Q: The target is a bacterial dinitrogenase iron-molybdenum cofactor biosynthesis domain-containing protein.

Target: MRFAVPITDGKVSTHFGHCSHFALFDVDEATKAIVGREVIPSPGHQPGFLPAWLAEEGVSVVIASGMGSRARAIFNENHIEVVIGALGDDPEKVVLDYMKGELTTGDNICDH

Starting nanobody, numbered sequentially: QVQLVESGGGSVQAGGSLRLSCAASGSTSSIKAMGWFRQAPGKEREGVAALIIAVGLPYYANSVKGRFTVSLDNAKNTVYLQMNSLKPEDTALYYCAASPKLRIREGEPEEYDYWGQGTQVTVSA

This is the structural model for those sequences.
Amino acid sequence: MRFAVPITDGKVSTHFGHCSHFALFDVDEATKAIVGREVIPSPGHQPGFLPAWLAEEGVSVVIASGMGSRARAIFNENHIEVVIGALGDDPEKVVLDYMKGELTTGDNICDH
Amino acid sequence: QVQLVESGGGSVQAGGSLRLSCAASGSTSSIKAMGWFRQAPGKEREGVAALIIAVGLPYYANSVKGRFTVSLDNAKNTVYLQMNSLKPEDTALYYCAASPKLRIREGEPEEYDYWGQGTQVTVSA
């Protein structure tokens, strides 16, 4: 399975749509291990475009600190799970913690 | 059109430290990523650590996390690898590599176009 985590200045971004890059993690579901990583530039702030674009990259899960309700709905339409309110700064750690059922989440900072 | 020169290799006892340097010259403005690879006798070349210059998120192989630190001095076009808590299994020929690509899988050798000649690191028990 493939995770996407929005990245700004080397850290998990505070807002999904305003990140500079996405860190893509390939995870083996049986071992729960990261087996690959690829960092790609964001195509820019287009909330309706990003879910379809990430679906084409093979993303099945997005982990973010915050995301607007419109973007969340379009992700769900594209069969991408959205994990909102992630509190960590380290993109790899939040993916590993999710896989272990240990990811701490808070409020969605982007609820309108 | 890019030359890479490694330095800082040598022999050290287990638990010791070494710092590798890699200076880039030539068409250095084309470089978008730099990294370190290693190859032990009878093994495949493997990624150790890397940076995509614009991102600021270092990549590390699982075997070196917490022990090795990659850093970049953009002004000198030089990438460094600080290797701490060295183990005998870290013994290898260490290569510096560079890529002009904006999108790479950082630990994969085929992503990199330019390679240094390598510097030997030997860690004795």

A: All structures and binding changes here are computed predictions, unconfirmed by measurement.

Q: The first step pairs L57P with R105Y. In the nanobody's CDR2, L57 touches target G10, R37 and P91. In CDR3, R105 forms a salt bridge with target D26, rests against E38 and lies near R2. Do these replacements compromise recognition?

A: Yes, predicted recognition is severely compromised. No reliable binding pose emerges. Proline's backbone constraint or the lost charge could be responsible. The starting design remains the template for further edits.

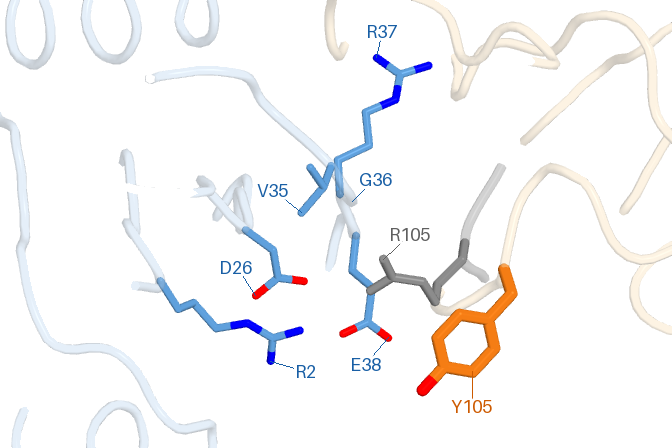
R105Y near target R2, D26 and E38, with the old side chain gray, the new one orange and target residues blue. In every panel, a dashed line is a polar contact in that particular model; only those that persist from model to model count as bonds in the text.

Q: Any binding benefit from L57R alone, replacing the leucine against target G10, R37 and P91?

A: None. It's a large predicted liability. The nanobody finds no convincing placement, perhaps because target R37 repels the added positive charge.

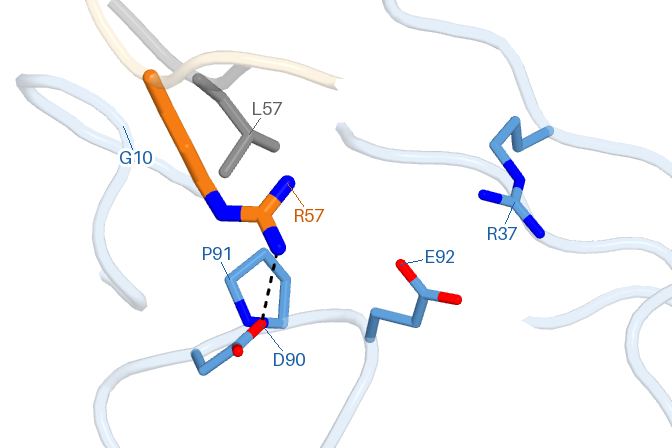
L57R beside target G10, R37 and P91.

Q: CDR3's R103 forms salt bridges with target E38 and E57, lies against I40 and sits near R2. Is binding enhanced by R103W?

A: No, predicted binding is greatly diminished. The complex becomes uncertain, plausibly because bulky, neutral tryptophan cannot pair with those glutamates.

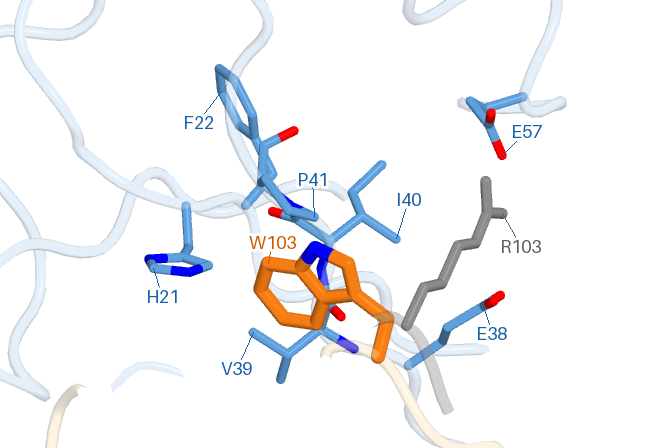
R103W overlaid on the template's pose, with target E38, I40 and E57.

Q: Does L57D, putting an acid where leucine meets target G10, R37 and P91, compromise recognition?

A: Yes, modelled recognition is compromised. D57 gains a salt bridge with target R37 but leaves P91, and binder P58 and Y59 lose their hold on R37. These losses seem to outweigh the bridge and other new contacts.

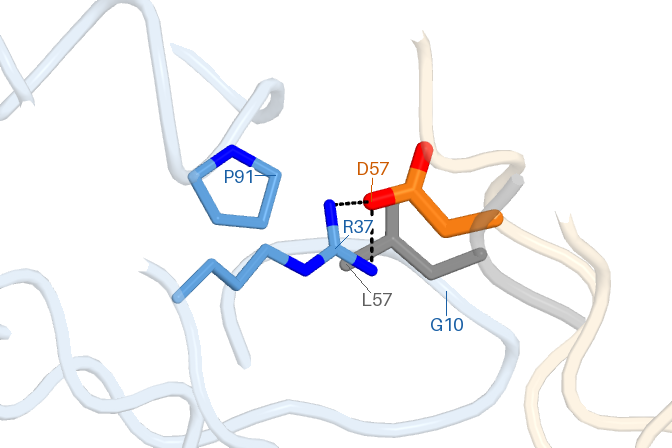
L57D with target G10, R37 and P91.

Q: Any benefit from R103K, keeping the charge that pairs with target E38 and E57?

A: None. It's a predicted liability. K103 still touches target E38 and I40 but forms a salt bridge only with E57. Arginine's broader charged group probably spans both acids better.

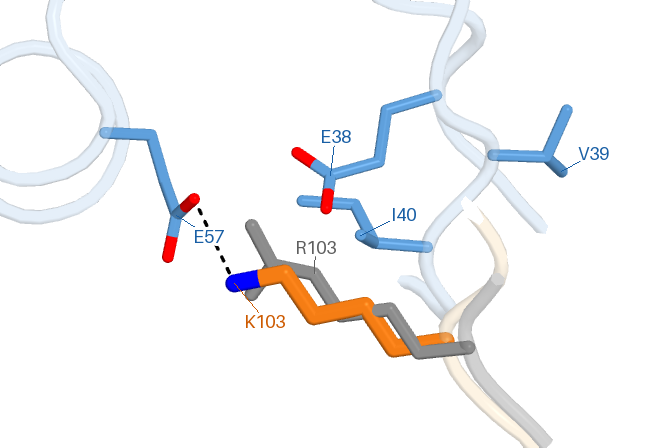
R103K among target E38, I40 and E57.

Q: CDR2's P58 has a backbone hydrogen bond to target R37, while binder R103 bridges the two glutamates. Is binding enhanced by P58D with R103M?

A: No, it is expected to fall sharply. No dependable pose remains. Methionine cannot form arginine's salt bridges, and aspartate may loosen the backbone, but their effects are inseparable here.

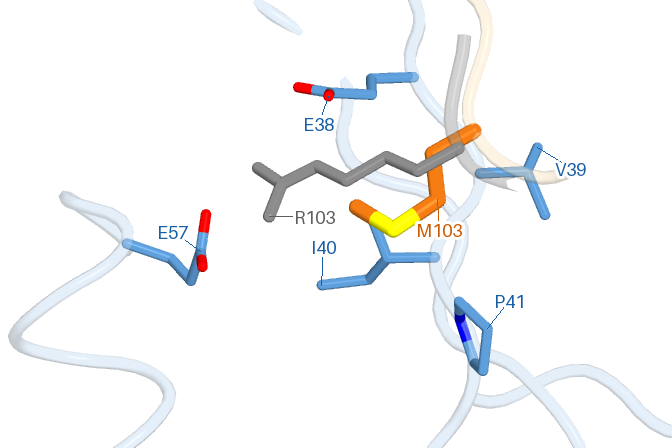
R103M superimposed on the template's pose, near target E38, I40 and E57.

Q: CDR2's V55 shares a backbone hydrogen bond with target G10 and touches H21 and V39. Does V55I compromise recognition?

A: No, predicted recognition improves, and this becomes the template. I55 keeps the G10 and H21 contacts. Binder L57 trades target P91 for V39, and binder I104 gains a backbone hydrogen bond with V39. That bond also appears with L57D and R103K, so better packing around the larger isoleucine may be the difference.

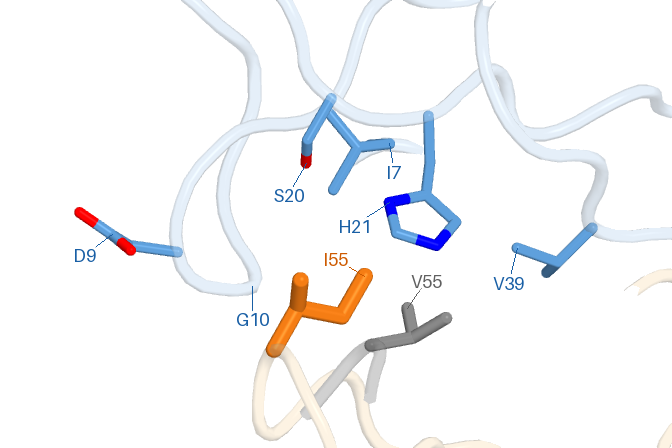
V55I beside target G10, H21 and V39.

Q: Any benefit from P58L with I104P, where the old backbones bond to target R37 and V39, respectively?

A: None. The pair is a major predicted liability. Docking becomes uncertain. Proline at 104 lacks an amide hydrogen and may disrupt backbone pairing, though losing rigidity at 58 could also matter.

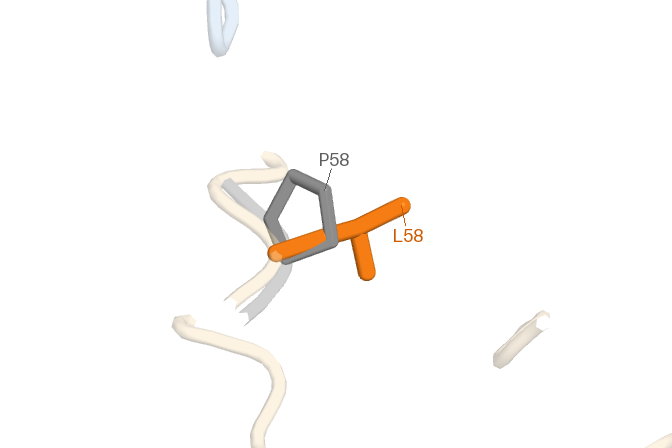
P58L overlaid on the template's pose.

Q: Binder R103 pairs with target E38 and E57, and binder R105 now with D26 and E38. Is binding enhanced by R103H with R105H?

A: No, computed binding is greatly diminished. No clear arrangement emerges. Histidine, shorter and mostly neutral, probably serves this acidic patch poorly.

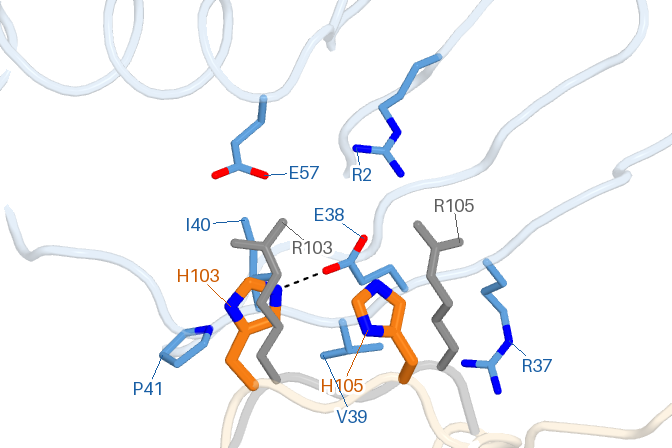
R103H and R105H near target R2, E38 and E57.

Q: Binder L57 now nestles against target I7, G10 and V39, and CDR2's Y59 against target R37. Does L57F with Y59K compromise recognition?

A: Yes, severely, the prediction says. The pose is unresolved. Phenylalanine may crowd the leucine's niche, or lysine may repel R37.

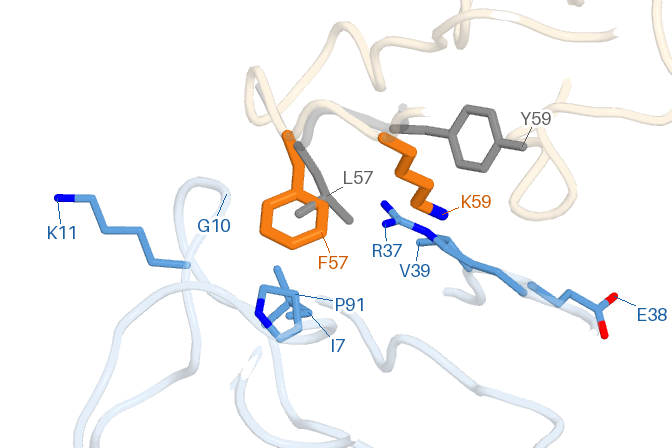
L57F and Y59K superimposed on the template's pose, with target I7, G10, R37 and V39.

Q: CDR2's A54 has no consistent target contact. Any benefit from A54E?

A: No predicted benefit, no harm, so the template stays. E54 only grazes target H21, probably too peripheral to matter.

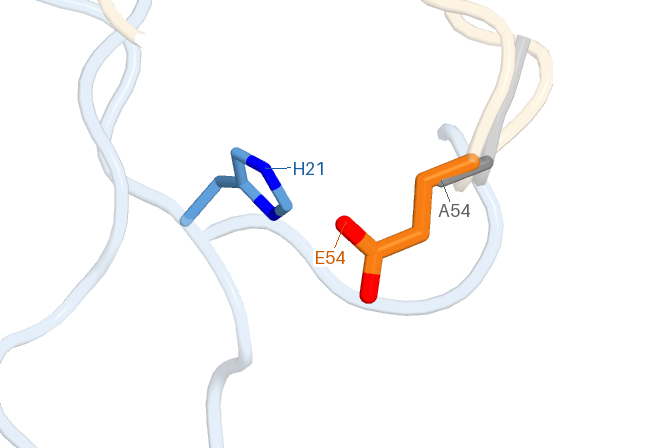
A54E near target H21.

Q: Is binding enhanced by P58E with R105E, replacing the proline bonded to target R37 and the arginine paired with target D26 and E38?

A: No, modelled binding drops steeply. There is no trustworthy pose. Those acids likely repel E105, although P58E may contribute.

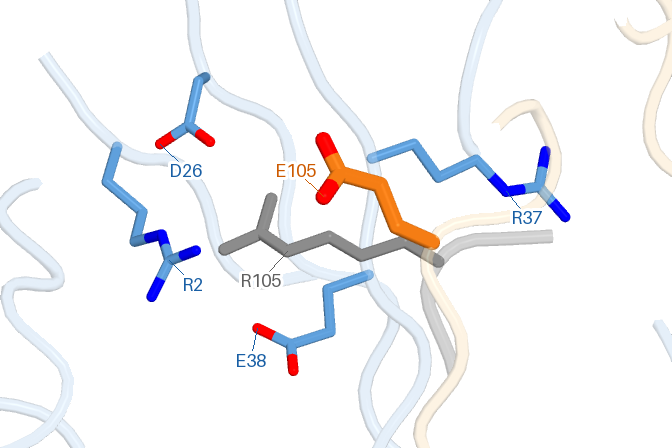
R105E overlaid on the template's pose, beside target D26 and E38.

Q: Binder Y59 leans on target R37, and binder R105 engages D26 and E38. Does Y59R with R105A compromise recognition?

A: Yes, predicted recognition suffers badly. The nanobody has no settled position. Repulsion from R37 and lost salt bridges are both plausible causes.

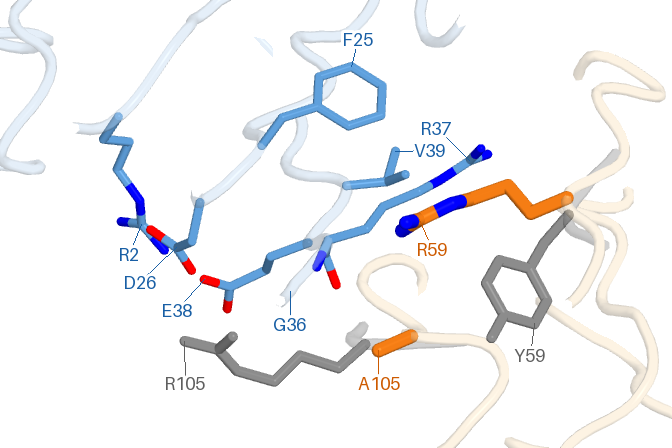
Y59R and R105A placed on the template's pose, with target D26, R37 and E38.

Q: Binder I55 contacts target G10 and H21, and binder I104 bonds to V39's backbone. Any benefit from I55V with I104V?

A: None. It's a predicted liability. V55 regains target V39, binder L57 returns to P91, and V104 only brushes target E38 and V39. Undoing the earlier gain may explain this, leaving I104V's share unknown.

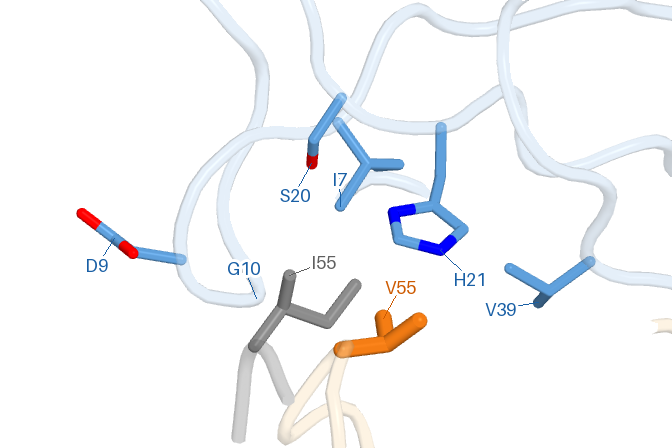
I55V beside target G10, H21 and V39.

Q: CDR3's L102 skims target V39 and P41, while binder R105 pairs with D26 and E38. Is binding enhanced by L102Y with R105K?

A: No, predicted binding is diminished. Y102 remains marginal, and K105 touches target E38 but forms neither salt bridge. That loss is a plausible cause, though neither replacement is tested alone.

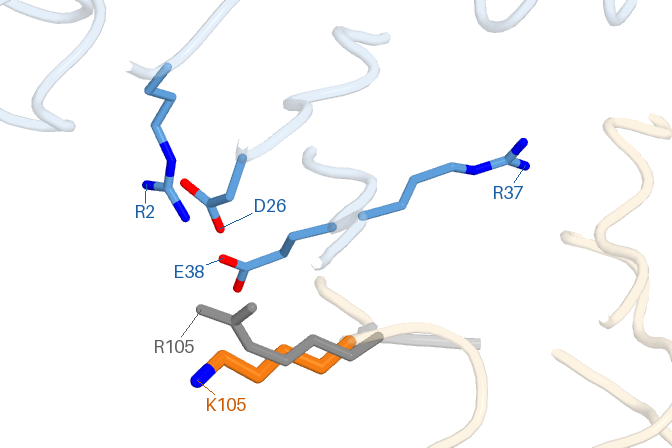
R105K near target D26 and E38.

Q: Binder L102 lightly touches target V39 and P41, and CDR3's G107 has no lasting contact. Does L102E with G107D compromise recognition?

A: No, predicted recognition improves, and both replacements join the template. E102 still only skims those residues and D107 has no regular partner, so their contacts don't explain the gain.

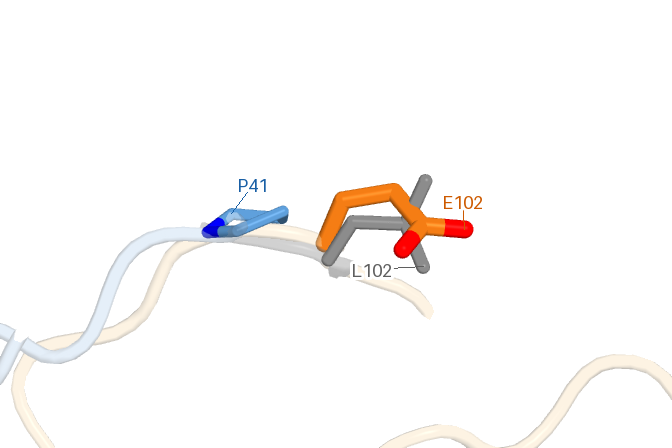
L102E near target P41.

Q: Which design comes out best overall?

A: The one carrying V55I, L102E and G107D. It is predicted to bind far better than the start, with moderate confidence in the modelled interface.

Its sequence: QVQLVESGGGSVQAGGSLRLSCAASGSTSSIKAMGWFRQAPGKEREGVAALIIAIGLPYYANSVKGRFTVSLDNAKNTVYLQMNSLKPEDTALYYCAASPKERIREDEPEEYDYWGQGTQVTVSA

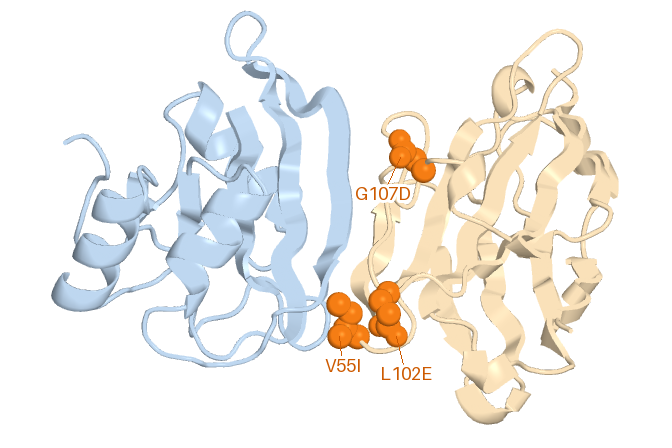
The final complex, with the target pale blue, the binder pale orange and the side chains changed from the start as orange spheres.

Q: What does this target want from a binder?

A: In CDR2, the predictions favor aliphatic packing: I52 against target V39, I55 against H21, and L57 against I7, G10 and V39. They also favor keeping binder P58, Y59 and E106 around target R37, and framework K65 paired with target E92.

In CDR3, they favor arginine at 103, spanning target E38 and E57, and probably at 105 beside E38, though that position only changes alongside others. Backbone bonds from binder 55 and 104 to target G10 and V39 look worth preserving. Acids at the peripheral positions 102 and 107 are favored as a pair.

The predictions argue against either charge at 57, against replacing the two arginines even with lysine, and, less certainly, against adding or removing proline where the backbone bonds to the target.